The target is a SpoIIAA-like protein from Mariprofundus.

Target sequence: MPHSIVWEPEGIFRAFSGIVSGEEILESNLVLYDDVRFESARYIINNFTEISGHAIEPDHLSAFASTDEMISQLKHEFKIALIVPQDAYVGLARRLCAITNNKLFEYRIFNTVDDARKWVKISSE

Starting nanobody, numbered sequentially along the chain: EVQLVESGGGLVQTGDSLRLSCAASGSTSPPQLAAWFRQAPGKQRELVARVMRSGNTAYADFAKVRFTISRDTAKQTVYLQMSSLRPEDTAVYYCAVLGLFDLYWGQGTQVTVSS

Structure prediction before any mutation:
Amino acid sequence: MPHSIVWEPEGIFRAFSGIVSGEEILESNLVLYDDVRFESARYIINNFTEISGHAIEPDHLSAFASTDEMISQLKHEFKIALIVPQDAYVGLARRLCAITNNKLFEYRIFNTVDDARKWVKISSE
Amino acid sequence: EVQLVESGGGLVQTGDSLRLSCAASGSTSPPQLAAWFRQAPGKQRELVARVMRSGNTAYADFAKVRFTISRDTAKQTVYLQMSSLRPEDTAVYYCAVLGLFDLYWGQGTQVTVSS
């Protein structure tokens, strides 16, 4: 279940490939949230441009939202960028954004890494 | 399916201690994350403390000094030790546990702290 994680000075860049399951995302989230570097992180950029498919089900979406709610209450502002290059994936990404009901994690959908980078940090050049 | 039963609440006086327990049944796996929340009348539910599978803990500011979250994996039980209780700690306390992919909530236990 391939994905990569790069810790940056102020955030995280996570890139997925192949077929992405909800289990992979949830397990990855829990590892990230348990890392000491997460406390200083201001953003995560999730790059889905190289995936060939997904197996994300409604119960996974609920788990993501509930987990993020539990984590966000002890962390101030954190930006979550979702990079989805194809219209077929935009609906799933919007459902992820819509079911999260917390004000501390801010989610946004992008088509490119460059646009996501502009949004998550002002001085990313 | 996991079922959670909280216990240990009650009526106490300012300065007292209580230990809340949250027993999980129906699961053979340790939880990925366990937490205590509380909800006072007319307020939104707020996180008190959480513990990760690794043992790492985090606390809301109001709880950092006075409350301790812990767990006993052999008993599948999560505890909240509350000390130096104050009237503002009065709330229904809820246990929450993240299993493999589902978040489970207990039904709550009332803690009332009189002056």
């Amino acid at each position: 279940m391939p994905h990569s994680i790069v810790w940056e000075p102020e955030g995280i860049f996570r890139a997925f490939s192949g077929i992405v399951s909800g289990e992979e995302i949830l397990e990855s989230n829990l590892v990230l949230y348990d890392d000491v570097r997460f406390e200083s992180a201001r953003y995560i950029i999730n790059n889905f441009t190289e995936i060939s498919g997904h197996a994300i089900e409604p119960d996974h979406l609920s788990a993501f939202a509930s987990t993020d709610e539990m984590i966000s209450q002890l962390k101030h502002e954190f930006k979550i960028a979702l990079i989805v290059p194809q219209d077929a994936y935009v609906g799933l990404a919007r459902r992820l954004c819509a079911i999260t009901n917390n004000k501390l994690f801010e989610y946004r959908i992008f088509n490119t890494v460059d646009d996501a980078r502009k949004w998550v940090k002002i001085s990313s050049e | 399916e996991v079922q959670l039963v909280e216990s240990g609440g009650g009526l106490v006086q300012t300065g007292d201690s209580l230990r809340l327990s949250c027993a999980a049944s129906g699961s053979t796996s340790p939880p990925q994350l366990a937490a205590w929340f509380r909800q006072a009348p007319g307020k939104q539910r707020e996180l008190v403390a959480r513990v990760m599978r690794s043992g790492n803990t985090a606390y809301a500011d109001f709880a950092k000094v006075r409350f301790t979250i812990s767990r006993d994996t052999a008993k599948q039980t999560v505890y909240l030790q509350m000390s130096s209780l104050r009237p503002e700690d009065t709330a229904v306390y809820y246990c929450a546990v993240l299993g493999l992919f589902d978040l489970y909530w207990g039904q709550g236990t009332q803690v009332t702290v009189s002056s």

Every structure and binding outcome here is a computed prediction, not a measurement.

What happens with S to D at position 54, in the binder's CDR2?

Prediction: This variant comes out far behind the starting design, our reference. The binder's S54 donates a hydrogen bond to the target's D34, but with aspartate there, the complex can no longer be modelled reliably. Replacing a hydroxyl with a negative charge beside another carboxylate probably turns attraction into repulsion.

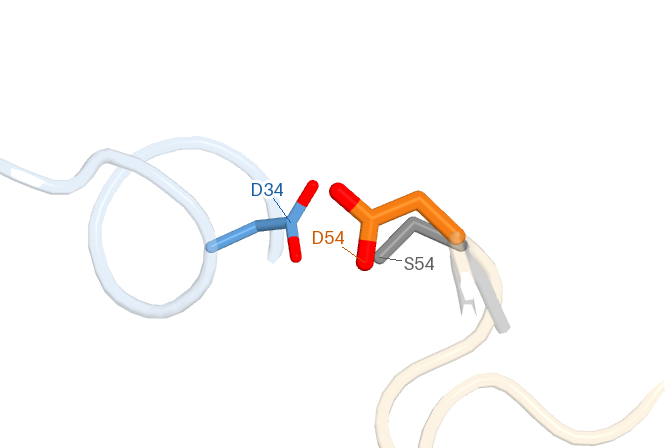
S to D at position 54 beside target D34, with the old side chain in gray, the new one in orange and target residues in blue. Dashes in these pictures mark polar contacts in a single prediction; a bond that most other predictions lack is treated as absent in the text.

How about Y to E at position 59, also in CDR2?

Prediction: Predicted binding is essentially unchanged, and the reference stands. Tyrosine and glutamate both only graze the target's L74, so there seems little to lose here. The binder's R50 gives up its packing against target I71 without evident cost.

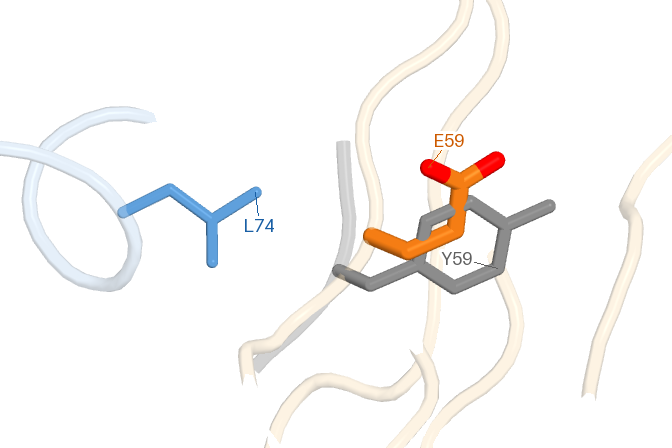
Y to E at position 59, with target L74.

And the opposite charge, Y to R at position 59?

Prediction: The edit is predicted to be neutral and is not kept. Arginine also just brushes target L74, while the binder's F101 loses touch with target L26. Since either charge is tolerated, this side chain probably lies outside the working interface.

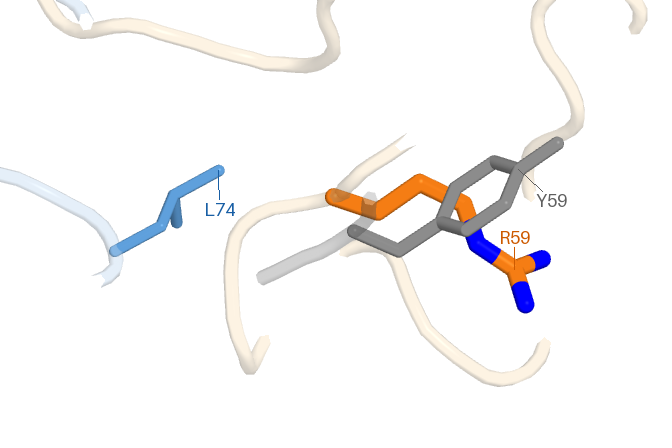
Y to R at position 59, with target L74.

What comes of pairing L to K at position 33, in CDR1, with L to I at position 103, in CDR3?

Prediction: The pair is predicted to impair binding severely and is dropped. Both binder leucines rest against the target's M70 in the reference, whereas the variant yields no trustworthy binding arrangement. Forcing a charged lysine against a greasy methionine is a plausible cause, but the two edits cannot be judged separately.

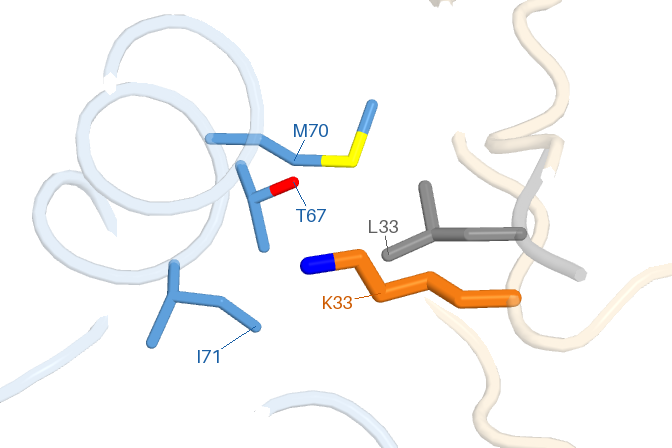
L to K at position 33, with target T67, M70 and I71.

What does S to H at position 54 do?

Prediction: Predicted binding holds steady, so serine stays. Histidine preserves the hydrogen bond to target D34, lies against that residue and adds a backbone hydrogen bond. Elsewhere, binder R50 forms a salt bridge with target E39 and binder A58 meets target L74, but binder N56 loses its hydrogen bonds to D34. The gains and losses may simply cancel.

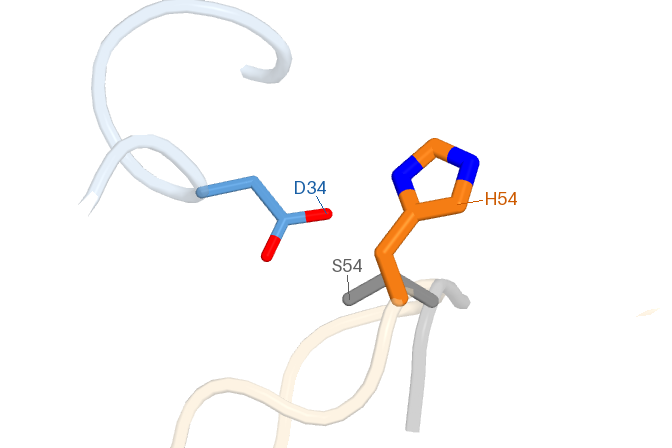
S to H at position 54, with target D34.

Does Y to L at position 59 make a difference?

Prediction: The variant comes out level in the prediction and is set aside. Leucine skims target L74 just as tyrosine does. Acidic, basic and hydrophobic replacements now all suggest that this position has little say in the interface.

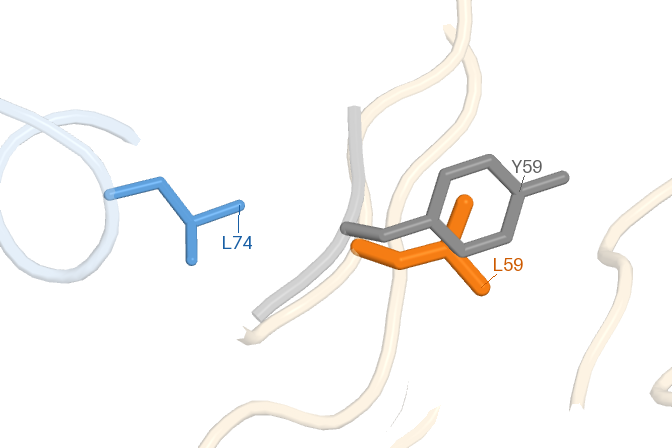
Y to L at position 59, with target L74.

What about its neighbor, A to Q at position 58?

Prediction: Predicted binding is improved, and this variant becomes the reference. Alanine only grazes target L74, and glutamine adds just a light touch on target Y33, which explains little. The larger changes lie elsewhere: binder R50 now hydrogen-bonds to the backbone of target M70 and I71, and binder F37 meets target Q73, although binder L47 loses its backbone hydrogen bond to Q73. The benefit may come indirectly, from the way these residues settle.

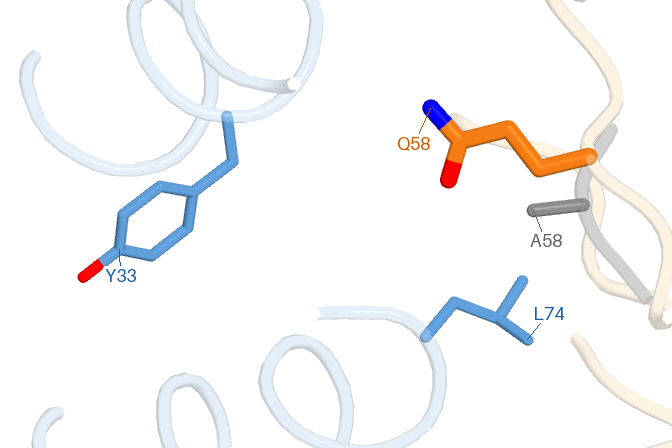
A to Q at position 58, with target Y33 and L74.

How does Q to Y at position 32, in CDR1, fare?

Prediction: It is predicted to be neutral, leaving the reference as it is. The ring leans on target L30, as glutamine does. Binder S54 gains a backbone hydrogen bond to target D34 and binder L100 reaches target L26. Against that, binder R53 loses a salt bridge with target E27 and binder F37 parts from target Q73, making for an apparently even trade.

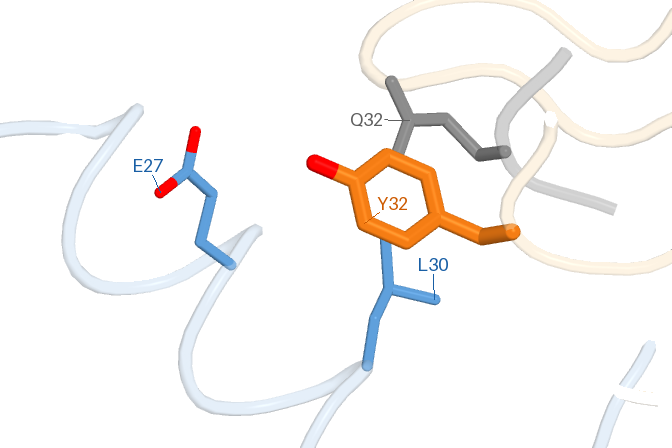
Q to Y at position 32, with target E27 and L30.

What follows from S to L at position 54?

Prediction: This edit is predicted to diminish binding and is discarded. Leucine sits against target D34 and makes a backbone hydrogen bond, and binder L100 picks up target L26, but the hydrogen bond from serine's side chain is gone. Taken with the aspartate and histidine variants, this suggests that D34 favors a side-chain donor here.

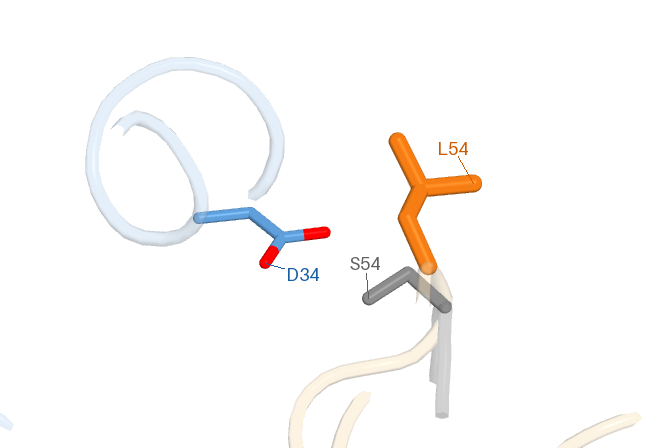
S to L at position 54, with target D34.

What if S to L at position 54 comes with Y to L at position 59?

Prediction: The combination falls behind in the prediction, and neither edit is kept. Binder L54 again offers target D34 no side-chain donor, while binder L59 remains on the fringe of target L74. Contacts from binder F37 to target Q73 and from binder R50 to the backbone of target I71 also disappear. The single edits point to position 54 as the likely cause.

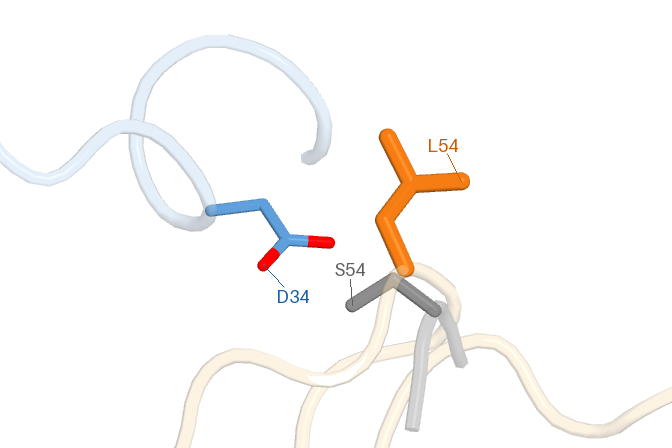
S to L at position 54 in the paired variant, with target D34.

Where do L to I at position 33 and F to L at position 101, in CDR3, lead?

Prediction: Together they are predicted to boost binding, and both enter the reference. Binder I33 holds on to target M70 and also reaches L30. At position 101, phenylalanine's packing against target L26 and H60 gives way to glancing leucine contacts with L26, H60 and A63, and binder L103 eases off M70. Branched isoleucine may fit the hydrophobic patch better, but neither edit is tested alone.

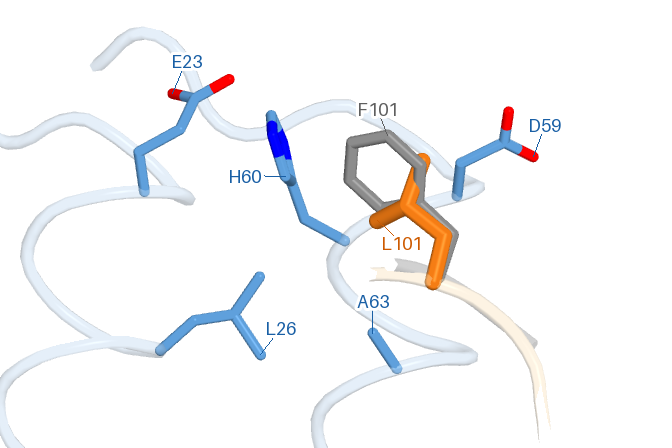
F to L at position 101, with target E23, L26, D59, H60 and A63.

What is the effect of N to D at position 56, in CDR2?

Prediction: Predicted binding is reduced, so the reference is retained. Asparagine hydrogen-bonds to target D34, while aspartate finds no lasting partner, and binder M52 loses its contact with D34 too. The two side chains have nearly the same shape, so the likely trouble is trading a donor for a negative charge near an acidic surface.

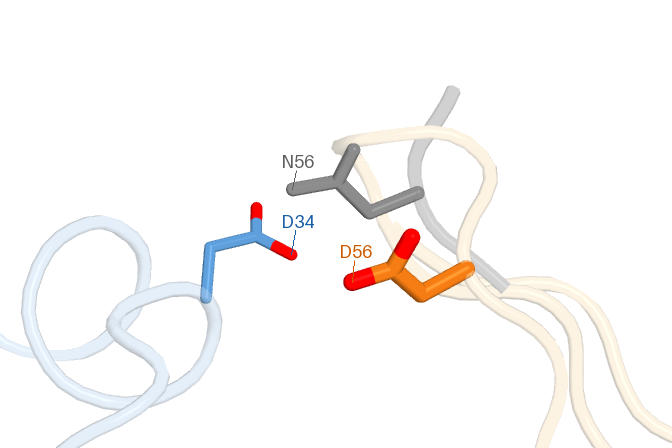
N to D at position 56, with target D34.

How do L to V at position 98 and L to M at position 103 work together in CDR3?

Prediction: Predicted binding is about the same, and neither edit is carried forward. Position 98 shifts its contact from target T67 to M70. Methionine at 103 settles against target S66, which leucine only brushes, and binder I33 adds target I71. These swaps seem to redistribute the packing without offering new chemistry.

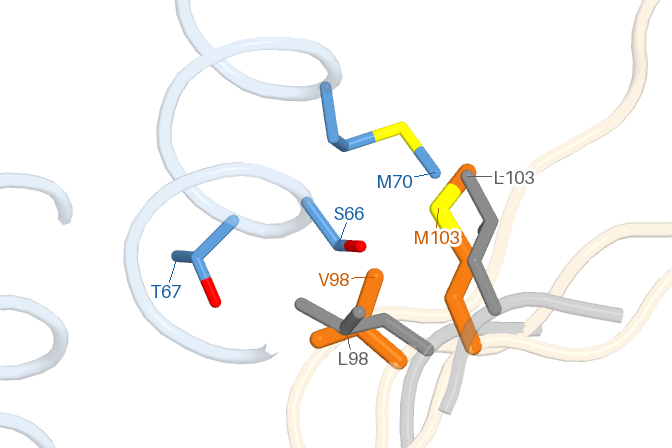
L to V at position 98 and L to M at position 103, with target S66, T67 and M70.

What does N to R at position 56 bring?

Prediction: The edit is predicted to be beneficial and gives a new reference. Where asparagine hydrogen-bonds to target D34, arginine forms salt bridges with D34 and E39, bonds to the D34 backbone and lies along V36. A long, positive side chain appears to suit this acidic patch, consistent with the predicted loss for aspartate.

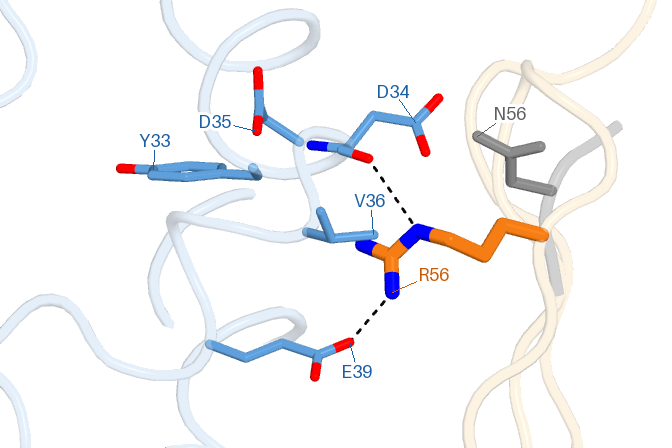
N to R at position 56, with target Y33, D34, D35, V36 and E39.

What about L to R at position 98?

Prediction: This variant comes out ahead in the prediction and takes over as the reference. Leucine rests on target T67 and M70, whereas arginine stays against T67 and hydrogen-bonds to both S66 and T67. Binder F37, L100 and L101 gain packing with target M70, E27 and L26, respectively, while binder L103 leaves target S66. Arginine probably helps by supplying polar partners that neither leucine nor valine can.

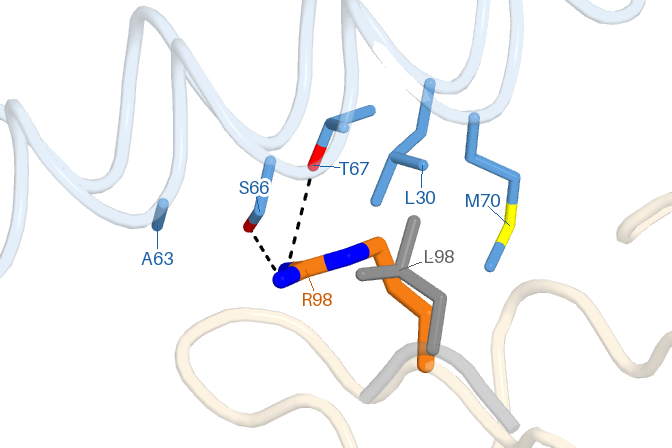
L to R at position 98, with target L30, A63, S66, T67 and M70.

How does Q to Y at position 32 do alongside M to F at position 52, in CDR2?

Prediction: The pair is predicted to improve binding, and both edits join the reference. Binder Y32 keeps glutamine's contact with target L30 and adds packing and a hydrogen bond with E27. Binder F52 covers target Y33 and D34, like methionine, and extends to I71. Among other shifts, binder I33 trades target L30 for I71, binder R56 bonds to the backbone of target Y33, and binder R53 loses its salt bridge with target E27. The rings may fill the interface more fully, but credit cannot be divided: tyrosine alone is neutral only as tested on an earlier reference.

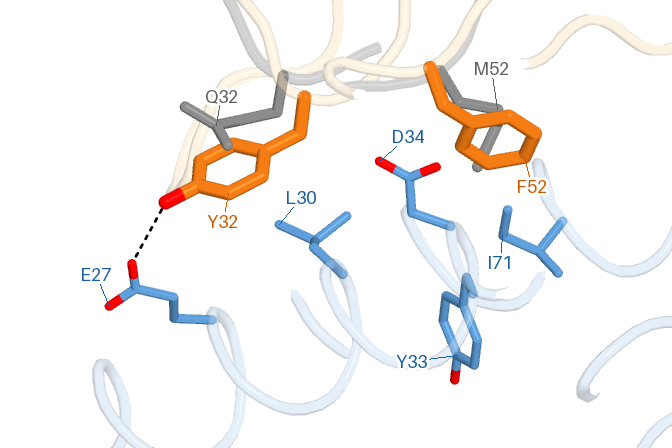
M to F at position 52 and Q to Y at position 32, with target E27, L30, Y33, D34 and I71.

What results from R to N at position 50, in CDR2, with L to E at position 100, in CDR3?

Prediction: The combination is predicted to be deleterious and is not adopted. Binder R50 hydrogen-bonds to the backbone of target M70 and I71 and lies against I71 and L74, all of which the shorter asparagine scarcely reaches. Glutamate at 100 keeps leucine's contacts with target E23 and L26 but brings a like charge close to E27, which also loses its hydrogen bond from binder Y32. New contacts from binder L47 and Q58 to target Q73 and L74 apparently do not compensate. Either edit could be responsible.

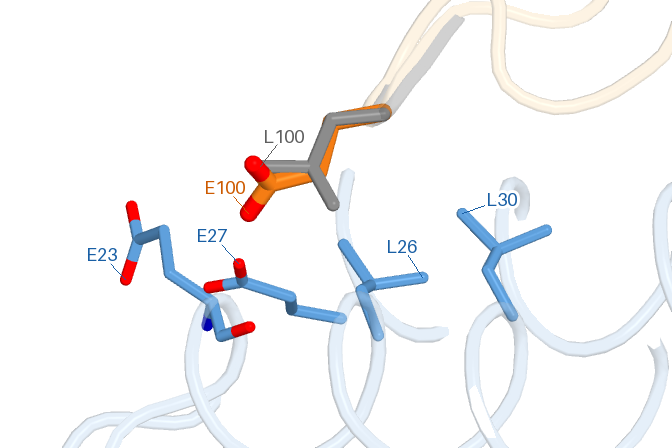
L to E at position 100, with target E23, L26, E27 and L30.

The best design overall combines Y32, I33, F52, R56, Q58, R98 and L101. It comes out far ahead of the start in the prediction, with a confidently modelled interface.

Final sequence: EVQLVESGGGLVQTGDSLRLSCAASGSTSPPYIAAWFRQAPGKQRELVARVFRSGRTQYADFAKVRFTISRDTAKQTVYLQMSSLRPEDTAVYYCAVRGLLDLYWGQGTQVTVSS

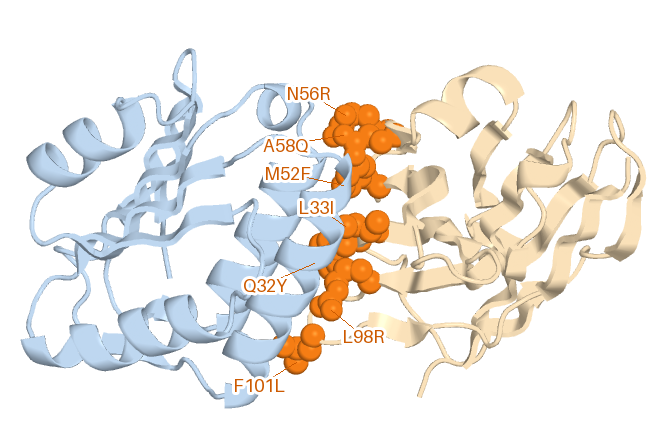
The final complex, with the target in pale blue, the binder in pale orange and side chains that differ from the start as orange spheres.

So what does this target want? The predictions favor hydrophobic cover for its M70, I71 and L74, supplied by binder I33, F37, L47, F52 and L103, with R50 reaching in to hydrogen-bond to the target backbone. Around that core they favor donors and positive charge: a serine or histidine at 54 for target D34, an arginine at 56 for target E39 and the nearby backbone, and an arginine at 98 for target S66 and T67. Binder Y32 and L100 cover the target's stretch from E23 to L30, though the support for Y32, as for I33 and F52, comes from paired edits. Glutamine at 58 seems to help indirectly, and position 59 tolerates varied chemistry.

The predictions argue against aspartate at binder positions 54 or 56, and against leucine at 54. Less certainly, because the edits come in pairs, they also discourage lysine at 33, a short side chain at 50 and a negative charge at 100.